Mutations in a minibinder against bacterial superoxide dismutase

The target is a bacterial superoxide dismutase, or possibly one domain of it: MKYLAIEQDTGADGQAFTPELLRSEAFRAHELYLEGSIRELYFDENHYAVLVLECESREKAGAVLASLPLVSNGLIRFAIRELHPYTGFGRIIVDPGFGSVSC

The starting design is a 77-residue minibinder: SMLEEILEEMKVVFVAAGLEHLLRVYANELRRALREGGEAEVIRTARKIYQRLRKNFPDVAKEVKKIFEAKGVKVEN

Structure prediction before any mutation:
């Protein structure tokens, strides 16, 4: 199942974002990327992190995010949305059982 | 606006340093400062940001000081 995770503010002080913590964040994100739990990583135009996750459940997606050092230290949090495949192309596919030509 | 010009220049410096989470935090602080206290509060906030950056990211702090001072925001004295 795919999940969209969008970073939210917590009001954290900028001094809390130390070089050591940011390095740990990057290392953990890299681990999650290599194991396939994080599929895509971005920053948006307002510099919020945007992640696409691949997890078995919403609970697992939450656990993946909670393992990120910035989240576990309370400096950021994520809003999560479950994503489903686009199904609209089904409206232009004709069932072969009716003798129609598929697109 | 002068603040949006400052933030665009800060983006270049912070992204190059891999500090985009921190850029977001400080951009939000500066925008709030302008909204709630005008130019005087922006200057006070810029000084705090500079001092915070000097502690952990001295090379970034040096560039940010140049950006602020080029726009008439003095962060020392």
């Amino acid at each position: 199942m795919k999940y969209l995770a969008i970073e939210q503010d917590t009001g954290a002080d900028g001094q809390a974002f130390t070089p050591e913590l940011l390095r740990s964040e990057a290392f953990r994100a890299h681990e999650l990327y290599l194991e396939g739990s994080i599929r895509e990583l971005y920053f948006d135009e307002n510099h919020y992190a945007v992640l696409v996750l691949e997890c078995e459940s919403r609970e697992k997606a939450g656990a993946v995010l909670a393992s990120l050092p910035l989240v576990s230290n309370g400096l950021i949090r994520f809003a999560i949305r479950e994503l489903h495949p686009y199904t609209g192309f089904g409206r232009i596919i004709v069932d072969p059982g009716f003798g129609s030509v598929s697109c | 606006s002068m603040l949006e010009e400052i933030l665009e220049e800060m983006k270049v410096v912070f992204v190059a340093a891999g500090l985009e989470h921190l850029l977001r935090v400080y951009a939000n602080e500066l925008r709030r400062a302008l909204r709630e206290g005008g130019e005087a509060e922006v200057i006070r906030t810029a000084r705090k940001i500079y001092q915070r950056l000097r502690k952990n990211f001295p090379d970034v702090a040096k560039e940010v000081k140049k950006i602020f001072e080029a726009k008439g925001v003095k962060v020392e004295n």

All structures and outcomes here are computed rather than measured, with each effect judged by comparing how the predicted interfaces score.

The first design carries H21R, in the binder's second helix. In the starting design, which serves as the parent, H21 hydrogen bonds to target E7 and lies against F17, F43 and L70. The mutant scores below the parent. The arginine forms salt bridges with target E7 and E25 and keeps F43 and L70, but leaves F17. A long, positive side chain apparently suits this partly hydrophobic site poorly, even with acidic partners in reach.

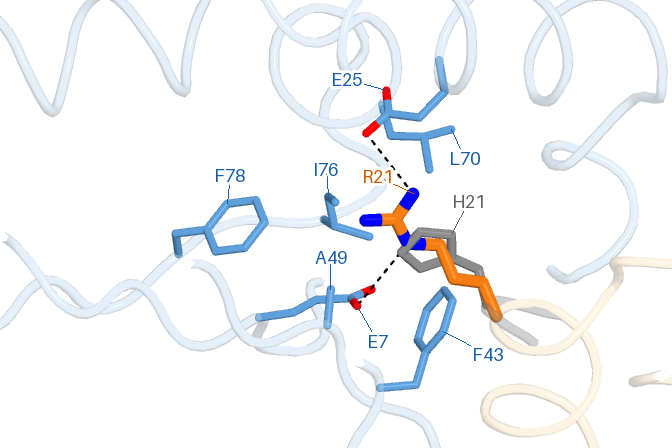
H21R near target E7, E25, F43 and L70, with the old side chain in gray, the new one in orange and target residues in blue. These views use one predicted model apiece and draw its polar contacts as dashes; the text counts only contacts that most of the models share.

E29Q, further along the same helix, neutralizes a glutamate that only grazes target G14. The score is essentially unchanged, and the parent is retained. Q29 makes no lasting contact with the target, which suggests that this peripheral position contributes little.

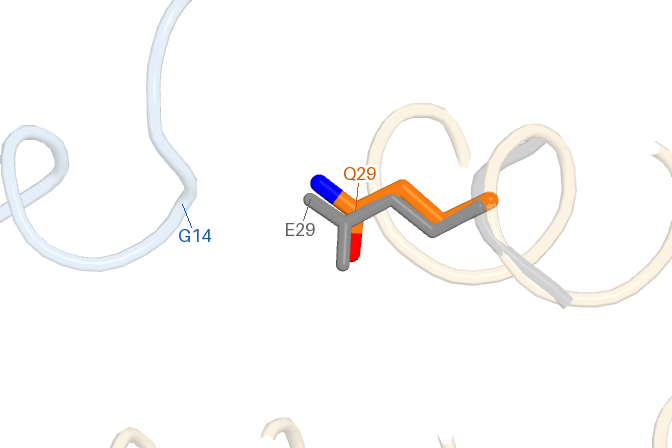
E29Q beside target G14.

The next design combines R24K with F57V. Binder R24, in the second helix, forms salt bridges with target E7 and D9 and rests against H47 and Y48, while binder F57, in a loop, lies on target P19. The pair is computed to be strongly unfavorable. The binder can no longer be placed on the target with confidence. Lysine keeps the charge but lacks arginine's flat, multiply hydrogen-bonding guanidinium group, and valine lacks the aromatic ring; either loss could be responsible.

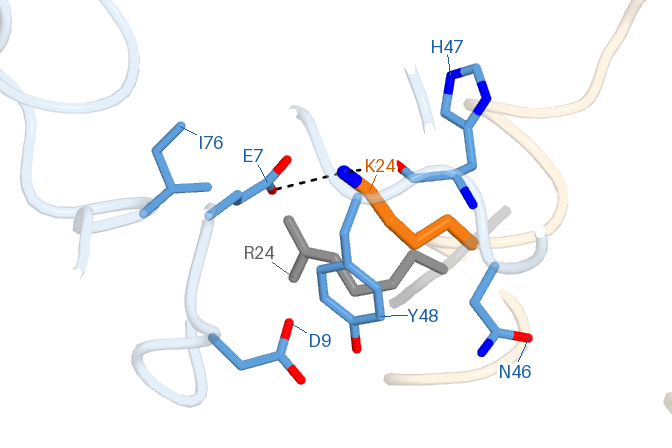
R24K among target E7, D9, H47 and Y48.

Y26R replaces a second-helix tyrosine that sits against target G14. This design scores far below the parent, and no reliable binding arrangement emerges. Glycine leaves the target backbone open to close approach, and a long, charged side chain may be hard to accommodate there, although there are no contacts to confirm this.

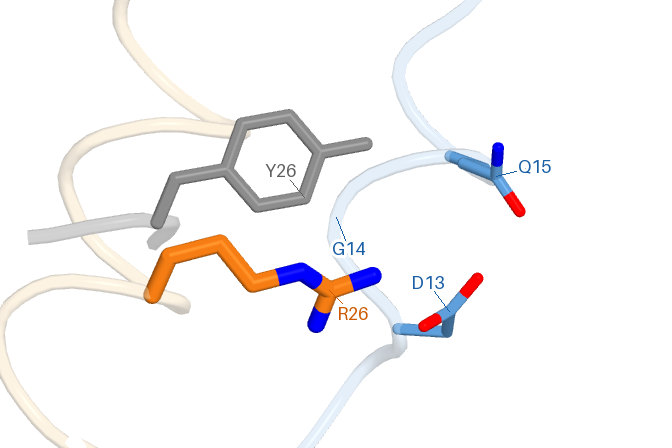
Y26R beside target D13, G14 and Q15.

Binder E20, also in the second helix, touches target F43 and H47 and hydrogen bonds to the histidine. The mutation E20Y is computed to be unfavorable. Tyrosine still touches both residues, but the hydrogen bond is gone, as is one between binder N28 and target Y48. Packing alone seems an incomplete substitute for the carboxylate's polar contact.

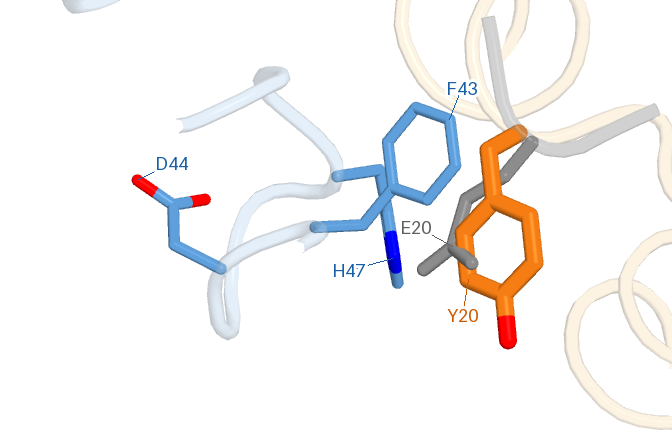
E20Y with target F43, D44 and H47.

Y26Q and N28I are made together in the second helix, removing the ring beside target G14 and the amide that bonds to target Y48. The design scores level with the parent and is not carried forward. Q26 has no persistent target contact, and I28 only brushes target D9 and Y48. Binder R24 gains a hydrogen bond to the backbone of target H47, while binder E29 comes close to the like-charged target D13. Unless these changes offset one another, neither original side chain is essential, and Y26R probably suffers more from adding arginine than from removing tyrosine.

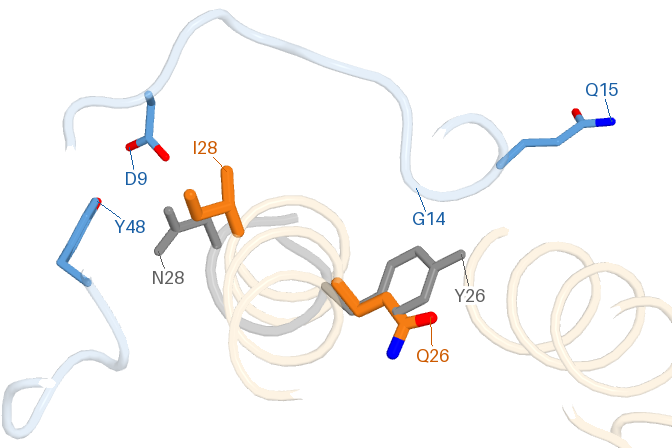
Y26Q and N28I with target D9, G14, Q15 and Y48.

N28F puts an aromatic ring in place of the asparagine that hydrogen bonds to target Y48. The result is a score far below the parent's. F28 finds no stable partner on the target. Since the isoleucine design tolerates losing the same bond, the bulk of the ring is the likelier cause.

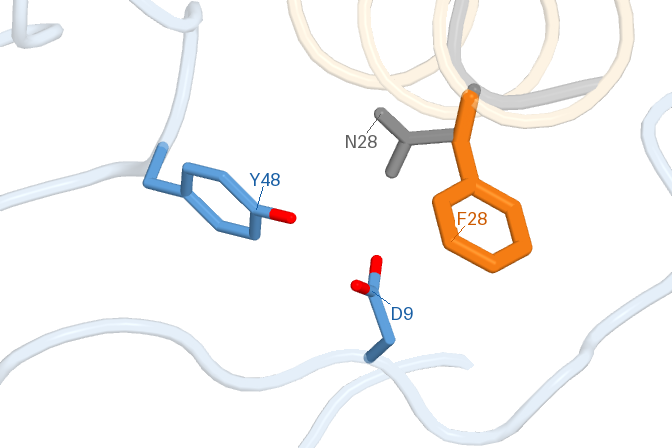
N28F near target D9 and Y48.

R24E reverses the charge of the binder residue that pairs with target E7 and D9. It is computed to be highly unfavorable, leaving the binder without a well-defined position. A carboxylate facing two acidic side chains would be expected to turn attraction into repulsion.

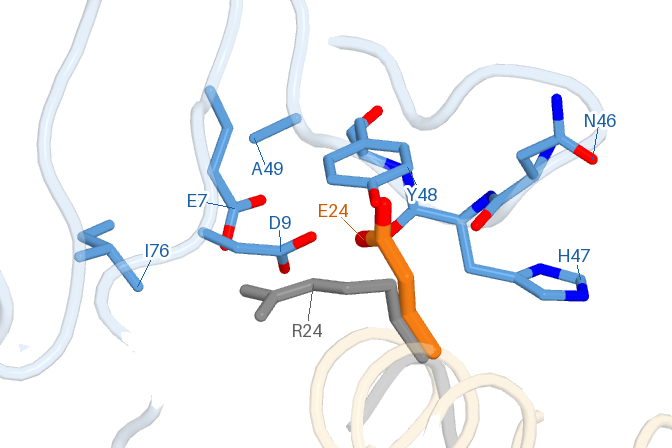
R24E, laid onto the parent's pose, among target E7, D9, H47 and Y48.

Another design pairs R24K with F57Y, conservative changes to the arginine that bridges target E7 and D9 and the ring that covers target P19. It scores far below the parent, and its placement on the target is uncertain. Lysine is common to this design and the F57V combination, which suggests that positive charge alone is insufficient at position 24. Neither design isolates it, however, and position 57 may be sensitive too.

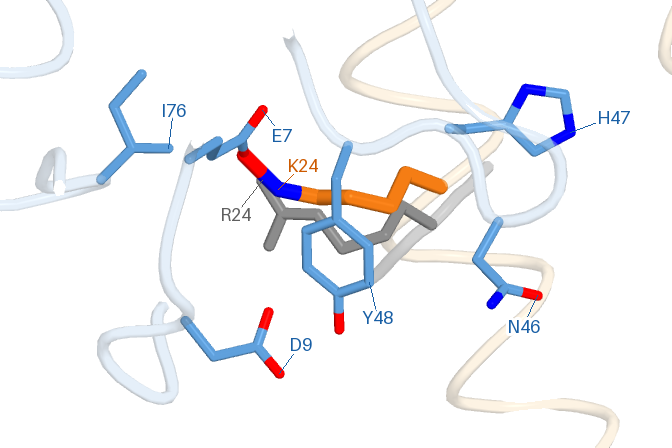
R24K with target E7, D9, N46, H47 and Y48.

With N28R, the binder's short hydrogen-bonding partner for target Y48 becomes long and positively charged. The computed effect is unfavorable. R28 gives up Y48 to lie against target D9 in a salt bridge, and binder R24 adds a hydrogen bond to the backbone of target H47. As with phenylalanine, the side chain may be too large for the site; it may also compete with R24 for the same aspartate.

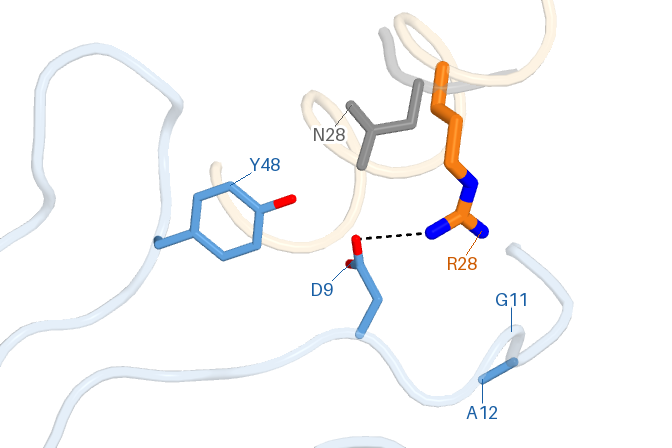
N28R near target D9, A12 and Y48.

E20P and L34Y both alter the second helix. E20 contacts target F43 and H47, whereas L34 has no regular contact with the target. Together they score below the parent. P20 keeps only target F43, Y34 stays out of the interface, and binder N28 loses its bond to target Y48. The lost histidine contact is a plausible cause, though an effect of proline on the helix, or of Y34 on the fold, cannot be excluded.

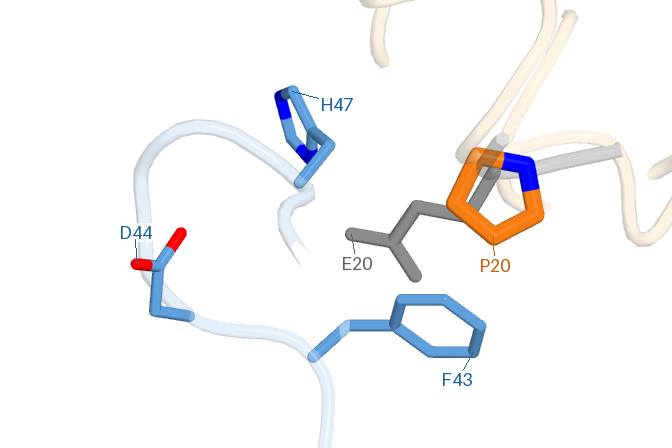
E20P beside target F43, D44 and H47.

E20A trims the same glutamate, with its hydrogen bond to target H47, to a methyl group. This mutation is computed to be strongly unfavorable, and the prediction yields no dependable complex. Alanine presumably sacrifices both the hydrogen bond and the packing that tyrosine and proline at least partly preserve.

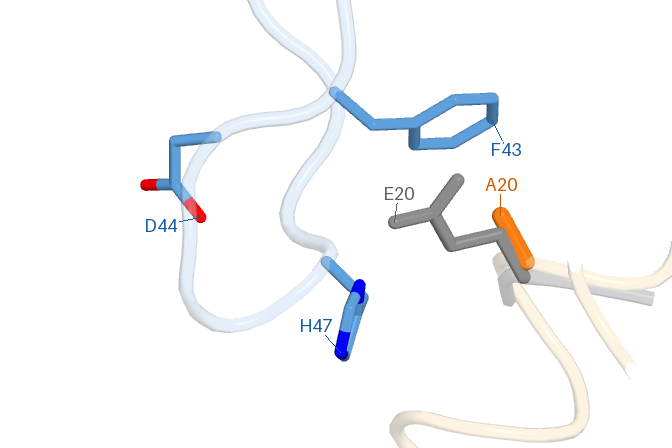
E20A with target F43, D44 and H47.

F57I exchanges the loop ring that rests on target P19 for a branched aliphatic side chain. The design falls far below the parent in score. I57 still touches P19, binder H21 gains contact with target L22, and binder E29 approaches the like-charged target D13. These contacts do not readily explain so large a drop, although aromatic faces are known to stack well against proline rings.

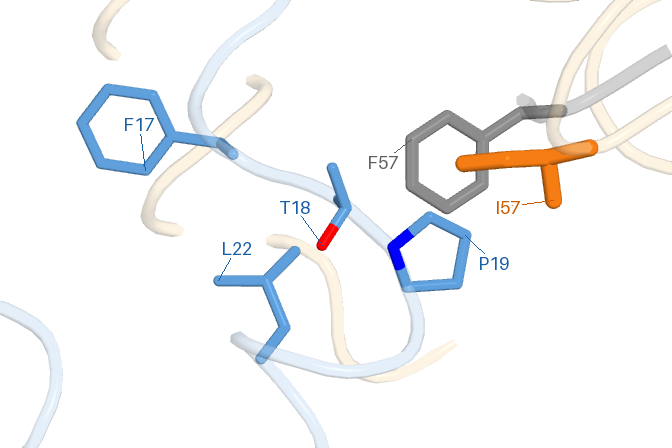
F57I near target F17, T18, P19 and L22.

L23K introduces a charge where a second-helix leucine leans on target H47. The computed effect is large and unfavorable. K23 still touches the histidine, binder V15 joins it, and binder R24 bonds to its backbone, but the hydrogen bonds from binder E20 to target H47 and from binder N28 to target Y48 disappear. Lysine seems to disturb a polar arrangement that the nonpolar leucine supports.

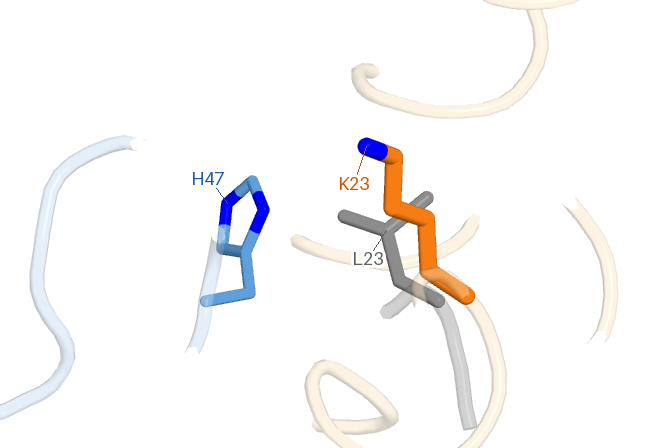
L23K against target H47.

In the third helix, R52V removes an arginine that forms a salt bridge with target D13 and touches Q15. This design scores above the parent and takes its place. V52 keeps the contact with Q15, and binder K48 takes over the salt bridge to D13. Binder R24 now also presses against target E7, while binder E29 sits near the like-charged D13. The smaller residue may let the binder settle more comfortably, at little cost because the lysine supplies the ion pair.

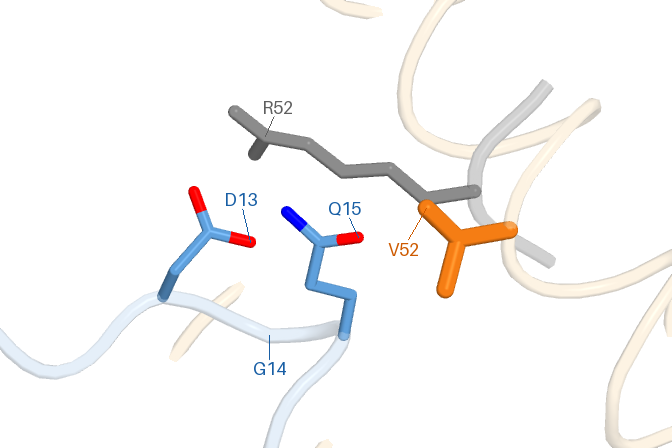
R52V beside target D13, G14 and Q15.

On this new parent, H21E and V52E replace the histidine that contacts target E7, F17, F43 and L70 and the valine that touches target Q15. The combination is computed to be favorable, and both mutations are kept. E21 retains F43 and L70 but loses E7 and F17. E52 lies against Q15 and hydrogen bonds to its backbone, binder N56 gains a bond to that backbone too, and binder R24 adds packing against target D9. These gains may outweigh the repulsion expected between binder E52 and nearby target D13, but neither mutation can be credited separately.

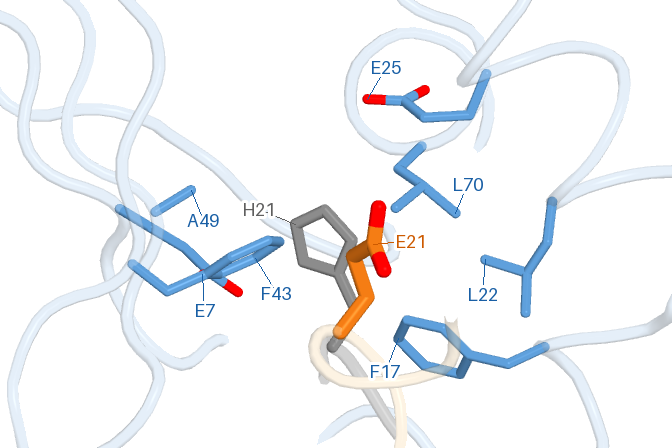
H21E among target E7, F17, F43 and L70.

This is the best design overall. It differs from the start by H21E and R52E, scores far above it, and has a confidently predicted interface.

Its sequence is: SMLEEILEEMKVVFVAAGLEELLRVYANELRRALREGGEAEVIRTARKIYQELRKNFPDVAKEVKKIFEAKGVKVEN

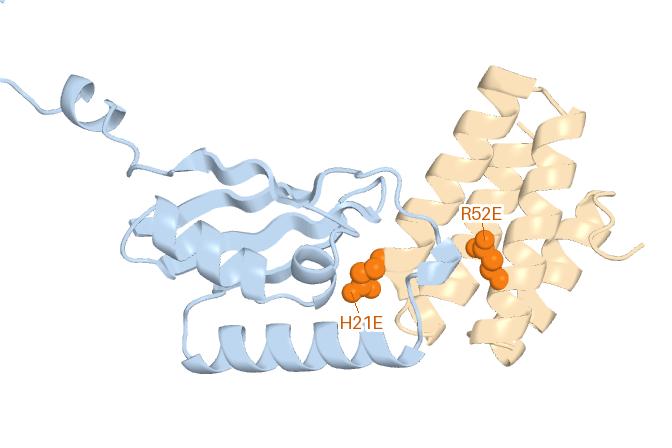
The final complex, with the target in pale blue, the binder in pale orange and the side chains that differ from the start as orange spheres.

The predictions favor a binder whose second helix carries most of the interface. They call for arginine at 24 to engage target E7 and D9, glutamate at 20 to hydrogen bond to target H47, and leucine at 23 beside that histidine. In the loop, phenylalanine at 57 is preferred against target P19. Binder L22 and V25 cover target F17, although neither is varied. Position 28 appears to suit a modest side chain such as asparagine, and positions 26 and 29 accept glutamine, the former tested only alongside N28I.

In the third helix, the favored arrangement has K48 paired with target D13, and E52 and N56 bonded to the backbone of target Q15, accompanied by glutamate at binder position 21. The changes to avoid are new positive charges at 21, 23, 26 and 28, a bulky ring at 28, and replacement of E20, R24 or F57. Although the site is acidic, extra salt bridges from arginine at 21 or 28 come with lower scores, so the predictions favor preserving the network around R24 over adding positive charge.